# Shaping a minibinder against pyridoxamine 5'-phosphate oxidase

The target is pyridoxamine 5'-phosphate oxidase from Nitrososphaerota, possibly a single domain of it: MHKVRFLKKQKILHLATIDSKGMPHLVPVWYKYIGKKFYIGTNTKTSKAKNIAKNNKICFCVDAGVWSPIDGMMGTGRAKLIRDNYKVKKIAGQILLRYFKTLKGKSAKQLLDQTNCVIEITPLKVTSWHY

The starting binder has 94 residues: MEELKRQAEEAFERGDYAGLAATLVRLVEEYPDDLTPVLEVLEEHDERLEARAGGDPRAAAALPVVRKYSGRVLSRGAQLAFGDADFAEQLRRR

Co-folded model of the target and the binder:
């Protein structure tokens, strides 16, 4: 199984977090998979960052849609917030380079400037499929 | 997308800034899933139009159209990058 190749190819991770009332909050996000963990650049003002600060339980799903091969991976995990500015900017830059050719453009710089937090996800129970 | 990128380049070279803006709008509309490549093309032409806008009102008139669509694409990209529509909207208005 080419799980690492699949995760390095896909562009969207669906992240579920738990709000203060126990309700799930689900969003699509950009990510990078490094060292068996997922990394997501974000801002401390976002709902998912606030949710994780209070409850670090998460679910995730990455899938290739409906075209053959139908590949996917989902699981539970624990999230940790990284807030050290140097680490955040370094990791966020690595994430953004999956989506931009360079960080020199206005949009990439603006997204990087607004990233003040990184979600580090340690997967726990993982299920994958390949049809 | 390479064809639309070439058409945009040709329109800019001949001073057809309305045609350039129309071509860039088509690029946004025809490639909704290619957010960052589209953003990079729009930003390239924003810089080129800005450079001519002080001396050519037709270039100046094209900028708001390009920037409207750049903002739209950036908002979608920020929504995916941060997973927060309200925060993404704040970035679009910049």
């Amino acid at each position: 199984m080419h799980k690492v190749r699949f995760l390095k190819k896909q562009k969207i991770l669906h992240l579920a977090t738990i709000d203060s009332k126990g309700m799930p909050h689900l969003v699509p996000v950009w990510y990078k998979y490094i060292g068996k963990k997922f990394y997501i650049g974000t801002n401390t003002k976002t709902s998912k960052a606030k949710n994780i600060a209070k409850n670090n339980k998460i679910c995730f799903c990455v899938d290739a849609g409906v075209w053959s091969p139908i590949d996917g991976m989902m699981g539970t995990g624990r999230a940790k917030l990284i807030r050290d500015n140097y680490k955040v900017k370094k990791i966020a830059g690595q994430i953004l380079l999956r989506y931009f050719k360079t960080l020199k453009g206005k949009s990439a710089k603006q997204l990087l400037d607004q990233t003040n937090c990184v979600i580090e996800i340690t997967p726990l129970k993982v299920t994958s499929w390949h049809y | 997308m390479e064809e639309l990128k070439r058409q945009a380049e040709e329109a800019f070279e001949r001073g057809d800034y309305a045609g350039l803006a129309a071509t860039l709008v088509r690029l946004v509309e025809e490639y909704p899933d290619d957010l960052t490549p589209v953003l990079e093309v729009l930003e390239e032409h924003d810089e080129r139009l800005e450079a001519r806008a002080g001396g050519d009102p037709r270039a100046a008139a094209a900028l708001p159209v390009v920037r409207k669509y750049s903002g739209r694409v950036l908002s979608r990209g920020a929504q995916l990058a941060f997973g927060d529509a309200d925060f993404a909207e704040q970035l679009r208005r910049r």

The binder's third helix lies against target Tyr99, Phe100, Lys101, Lys106 and Ser107. Its fourth helix reaches target Trp30, Thr42 and Leu111, and the following loop and fifth helix meet target Asn43, Thr46, Ser47 and Gln114. All structures and outcomes here are computed predictions, with no binding measured. Each step mutates the best design so far, called the parent, and is compared with it.

## D84H

Binder Asp84, in the loop after helix 4, touches target Thr46 and hydrogen-bonds to the backbone of Ser47. Can histidine take its place?

The modelled interaction gets weaker, and the parent stays. The variant has no reliable placement on the target, but a plausible reason is that a compact carboxylate accepts the backbone hydrogen bond more readily than an imidazole ring does.

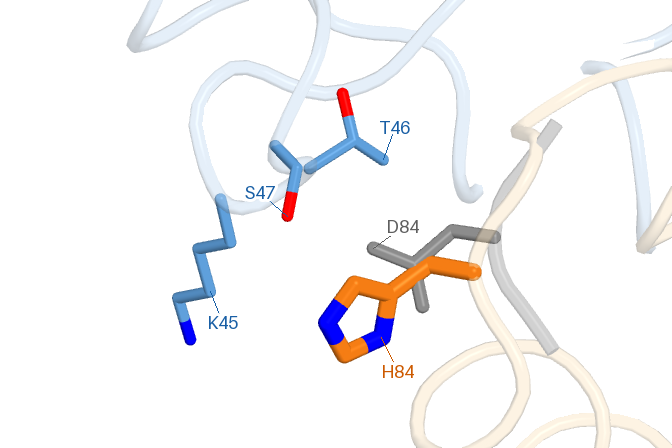
D84H is shown with the old side chain in gray, the new one in orange, and target Lys45, Thr46 and Ser47 in blue. Here and below, any dashes link polar atoms that lie close in one sampled model; the discussion ignores those that don't recur across predictions.

## E43R

On binder helix 3, Glu43 rests against target Lys106 and Ser107, hydrogen-bonding to both backbones and to the serine side chain. What does reversing its charge with arginine do?

It brings a large predicted loss, so Glu43 remains. Where the arginine would sit is uncertain. Its side chain donates hydrogen bonds where glutamate accepts them, and target Lys106 probably repels it.

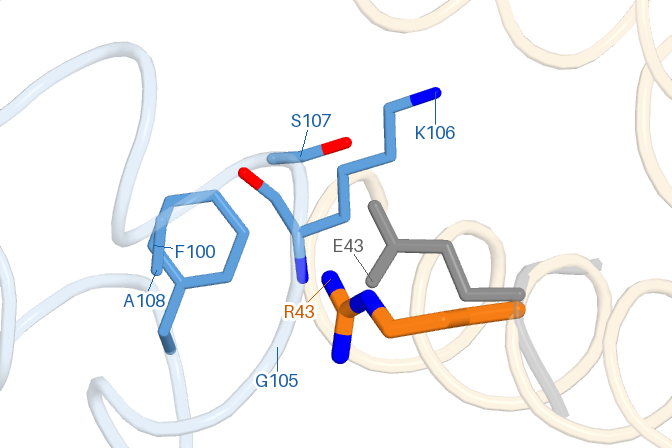
E43R is overlaid on the parent's pose, near target Phe100, Lys106 and Ser107.

## E43I

Would uncharged, branched isoleucine suit the spot where binder Glu43 bonds to target Lys106 and Ser107?

The modelled interaction becomes much weaker, and the mutation is dropped. No dependable pose emerges. Isoleucine adds no positive charge, which suggests that losing the carboxylate and its hydrogen bonds is costly in itself.

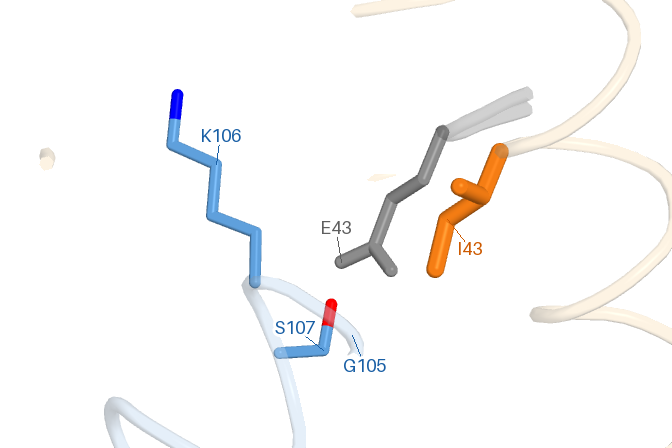
E43I appears beside target Gly105, Lys106 and Ser107.

## G83L

Gly83, in the binder loop, only grazes target His25, Val27, Pro28, Val29 and Lys48. With several nonpolar neighbors nearby, how does leucine fare?

The predicted loss is large, and glycine stays. The model cannot settle the complex. There may be too little room for a side chain, or the loop may need backbone angles that only glycine adopts easily.

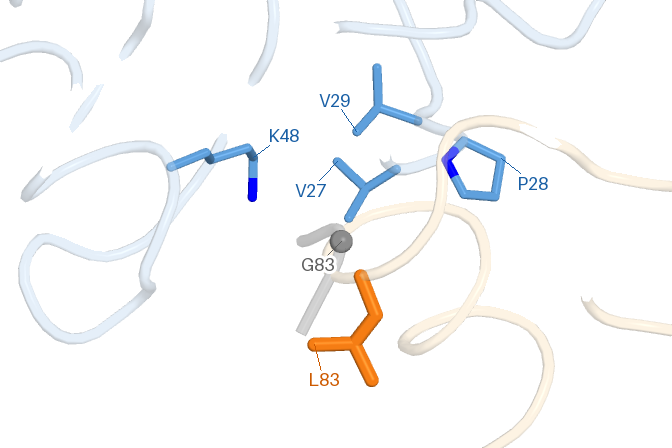
G83L is placed on the parent's pose, with target Val27, Pro28, Val29 and Lys48.

## F82Y/R94L

Binder Phe82, on helix 4, contacts target Thr42, Leu111, Gln114 and Thr115, while its backbone hydrogen-bonds to Lys48. The binder's terminal Arg94 just brushes target Gln110 and Gln114. What happens when they become tyrosine and leucine?

The pair gives a predicted loss and is set aside. Its contacts are uncertain. The added hydroxyl might be awkward to bury, or the arginine's polar tip might be missed, and this step cannot separate the two.

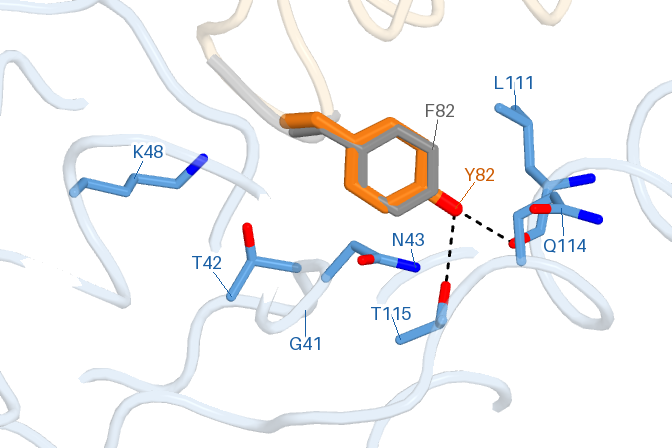
F82Y is shown among target Thr42, Lys48, Leu111, Gln114 and Thr115.

## G83E

Binder Gly83 lies at the edge of contact with target Lys48 and the strand around Pro28. Could a negatively charged glutamate make use of that lysine?

The modelled interaction gets far weaker, leaving the parent in place. There is no trustworthy structure to inspect. Since nonpolar and acidic replacements both do badly, the likely constraint is space or backbone shape.

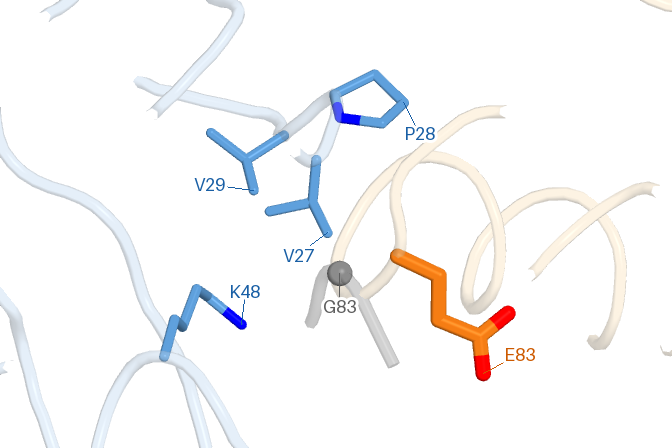
G83E is superimposed on the parent's pose, beside target Val27, Pro28, Val29 and Lys48.

## E40D

Binder Glu40, on helix 3, leans on target Phe100 and hydrogen-bonds to the backbone of Lys101. Aspartate offers the same charge with one methylene less, so does length matter here?

Shortening produces a predicted loss, and Glu40 is retained. The pose is unresolved, but aspartate may fall short of the target backbone and offer the phenyl ring less surface.

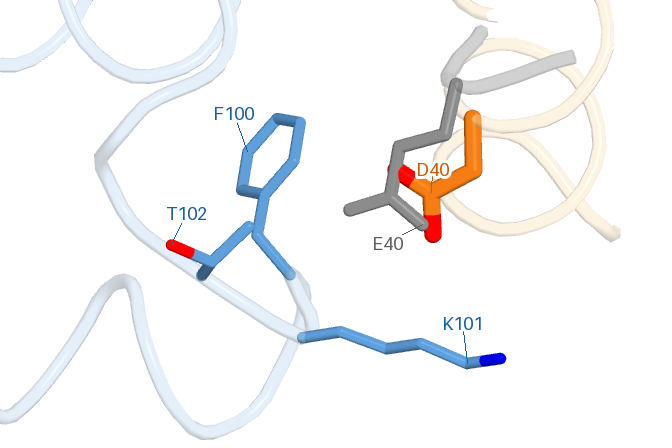
E40D is drawn with target Phe100, Lys101 and Thr102.

## L39W/F82S

Binder Leu39, on helix 3, touches target Phe100, while binder Phe82 sits among target Thr42, Leu111, Gln114 and Thr115. What comes of enlarging the first to tryptophan and shrinking the second to serine?

A large predicted loss follows, and neither is kept. The variant cannot be placed with confidence. Serine presumably gives up the ring's packing and tryptophan may crowd its neighbors, so either could be responsible.

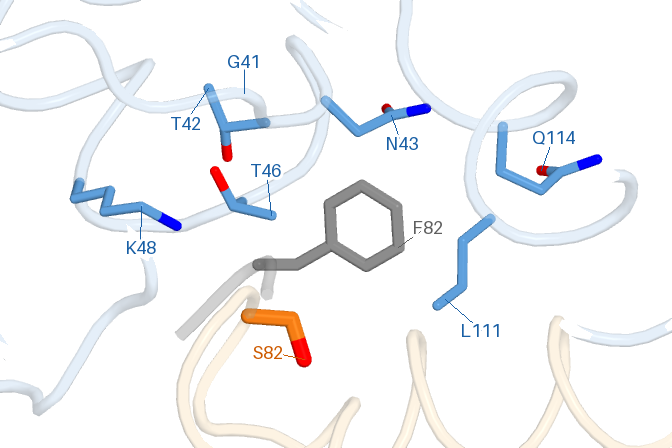
F82S is mapped onto the parent's pose, near target Thr42, Lys48, Leu111 and Gln114.

## E43D

Binder Glu43 still holds its hydrogen bonds to target Lys106 and Ser107. How does this site respond to the shorter aspartate?

The modelled interaction gets stronger, and E43D joins the parent. Asp43 keeps the same hydrogen bonds and packing, while binder Asp46 gains a salt bridge to target Lys106. The shorter acid may let the helix settle more favorably. The same swap weakened the prediction at binder position 40, so the best length depends on the site.

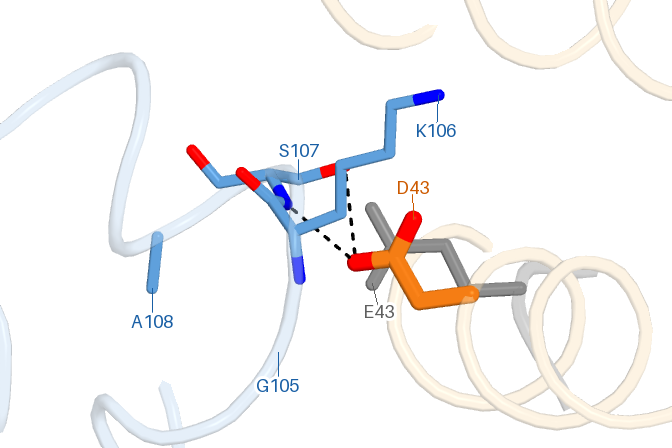
E43D is seen against target Gly105, Lys106, Ser107 and Ala108.

## T36L

On binder helix 3, Thr36 nestles against target Trp30, Tyr99 and Phe100 and hydrogen-bonds to the Tyr99 backbone. Is leucine a better match for these aromatic neighbors?

The result is a large predicted loss, so threonine stays. Leucine touches the same residues but lacks the hydrogen bond. Binder Glu40 also loses its packing with target Phe100, as does binder Phe82 with target Thr115. The small hydroxyl-bearing side chain probably helps seat the wider interface.

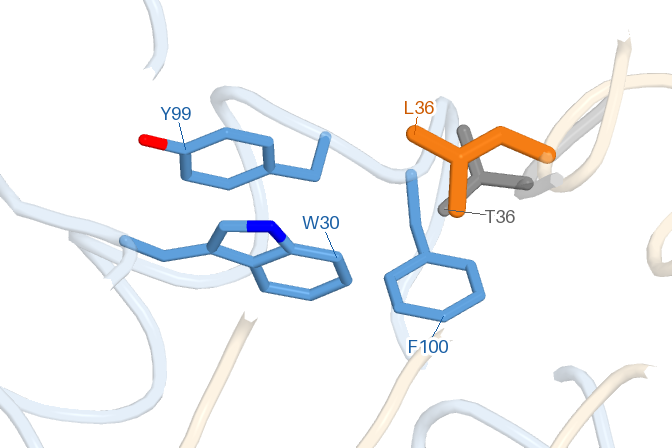
T36L is shown with target Trp30, Tyr99 and Phe100.

## A81R/F82L

Binder Ala81, on helix 4, touches only target Trp30. Its neighbor Phe82 now contacts target Gly41, Thr42, Leu111, Gln114 and Thr115. What if they become arginine and leucine, respectively?

Together they make the modelled interaction much weaker, and both are discarded. Arg81 reaches target Trp30, Gly41, Leu96 and Leu111 and hydrogen-bonds to Thr115. Leu82 keeps the backbone bond to target Lys48 but packs only against Thr42.

Although binder Asp46 and Glu50 gain contacts with target Lys106, binder Asp84 and Leu91 lose hydrogen bonds, and binder Phe87 leaves target Asn43. The cost could come from removing the ring, burying a charge, or both.

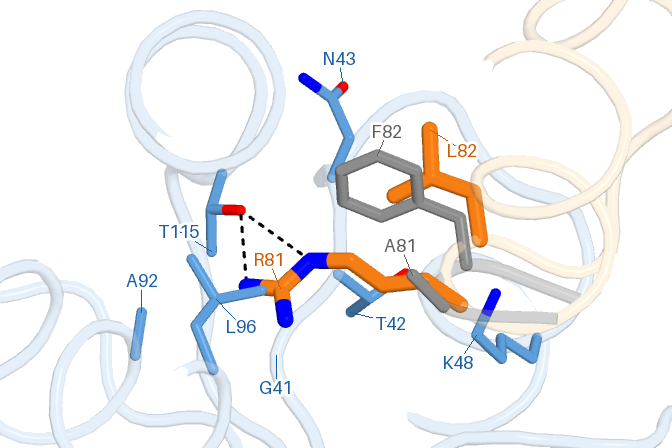
A81R/F82L appears amid target Gly41, Thr42, Lys48, Leu96 and Thr115.

## E40I/D43N

Binder Glu40 bonds to the backbone of target Lys101, and binder Asp43 to target Lys106 and Ser107. Can neutral isoleucine and asparagine stand in for these acids?

The model returns a large predicted loss, and both acids remain. No clear pose is available. Isoleucine cannot make a side-chain hydrogen bond, and asparagine is a poorer acceptor than aspartate, so both may contribute.

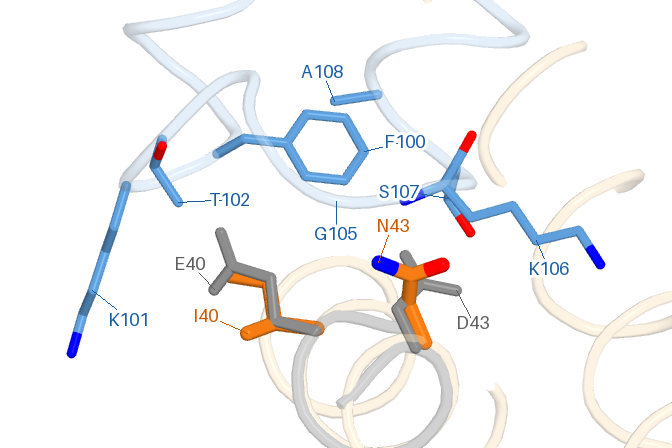
E40I/D43N is overlaid on the parent's pose, with target Phe100, Lys101, Lys106 and Ser107.

## T36E/L39F

Binder Thr36 bonds to the target's Tyr99 backbone beside Trp30 and Phe100, and binder Leu39 now touches target Phe100 and Ser107. How do glutamate at 36 and phenylalanine at 39 perform?

The modelled interaction weakens sharply, and the parent is unchanged. The new contacts cannot be read reliably. A charged glutamate cannot donate a hydrogen bond as threonine does, and phenylalanine may be too bulky, but neither is tested alone.

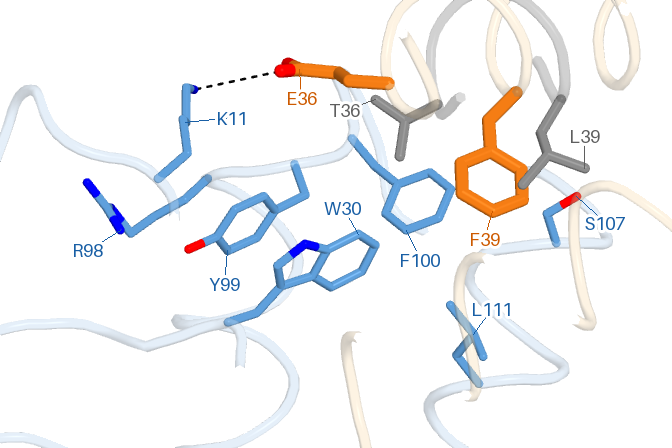
T36E/L39F is drawn near target Trp30, Tyr99, Phe100 and Ser107.

## A81Y

The methyl group of binder Ala81 reaches only target Trp30. What does tyrosine do here, with binder Phe82 left intact?

It delivers a large predicted gain and enters the parent alongside E43D. Tyr81 retains the contact with target Trp30, extends to Gly41, Leu96 and Leu111, and hydrogen-bonds to Thr115. Binder Phe82 trades target Thr115 for Asn43.

Tyrosine appears to fill a mostly nonpolar pocket while finding a partner for its hydroxyl. Arginine reached the same residues, so a neutral ring may suit the pocket better, though the accompanying F82L clouds that comparison.

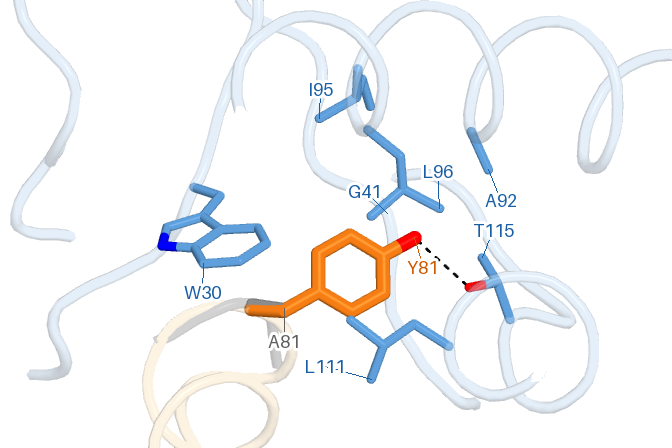
A81Y is shown among target Trp30, Gly41, Leu96, Leu111 and Thr115.

## G77A/L91F

Binder Gly77, on helix 4, scarcely meets target Trp30, and binder Leu91, on helix 5, rests on target Gln114. Is there room for alanine and phenylalanine?

The modelled interaction grows stronger, and both mutations carry forward. Ala77 packs against target Trp30, and Phe91 spans target Gln110, Leu111 and Gln114. Added contact surface may explain the gain, perhaps aided by alanine's preference for helices, but each mutation's share is unknown.

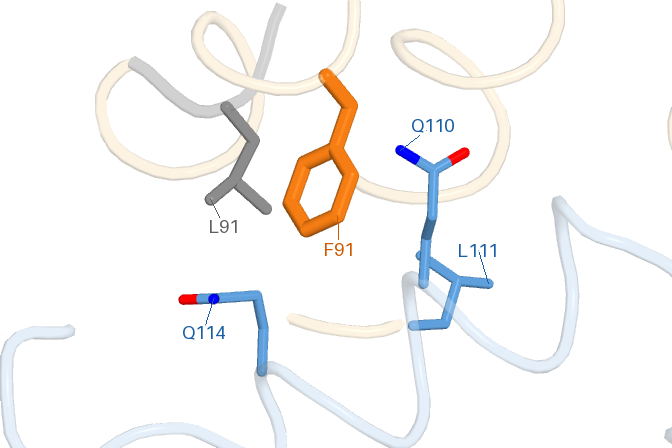
L91F appears beside target Gln110, Leu111 and Gln114.

## T36W

Binder Thr36 still touches target Trp30, Tyr99 and Phe100 and bonds to the Tyr99 backbone. What about tryptophan, which is both aromatic and a hydrogen-bond donor?

This gives a predicted loss, and the parent keeps threonine. Trp36 has the same packing partners and backbone bond, so the contacts do not explain the result. Its bulk may strain the fit.

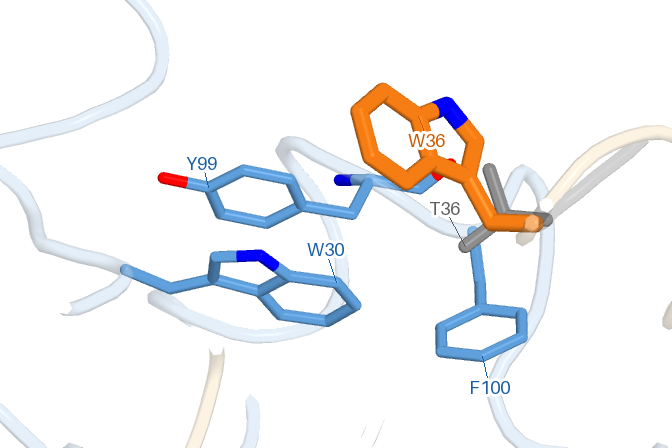
T36W is seen next to target Trp30, Tyr99 and Phe100.

## The design with E43D/G77A/A81Y/L91F

The best design shows a large predicted gain over the start: MEELKRQAEEAFERGDYAGLAATLVRLVEEYPDDLTPVLEVLDEHDERLEARAGGDPRAAAALPVVRKYSGRVLSRAAQLYFGDADFAEQFRRR

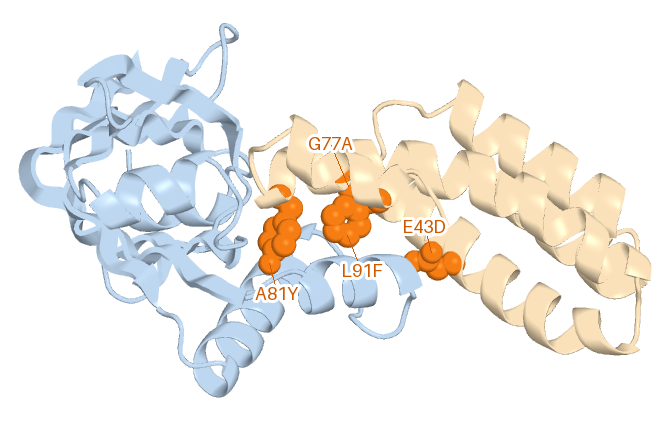
The whole complex has the target in pale blue and the binder in pale orange, with the side chains of E43D/G77A/A81Y/L91F as orange spheres.

## What this target wants from a binder

Along binder helix 3, the predictions favor polar side chains sized to reach the target backbone: threonine at 36 for target Tyr99, glutamate at 40 for Lys101, and aspartate at 43 for Lys106 and Ser107. Binder Leu39 supplies packing against target Phe100, and binder Asp46 pairs with target Lys106.

On helix 4, they favor tyrosine at 81, reaching target Leu96, Leu111 and Thr115, beside phenylalanine at 82. Binder Leu80, never varied, makes a backbone hydrogen bond with target Trp30. The loop does best with Gly83 and Asp84, and binder Ala77 and Phe91 are favored as a pair.

The predictions argue against bulky residues at binder position 36, a shorter acid at 40, a positive or nonpolar residue at 43, leucine or glutamate at 83, and histidine at 84. Every replacement of binder Leu39 or Phe82 also comes with a predicted loss, though always alongside another mutation, so the case for keeping those two is less direct.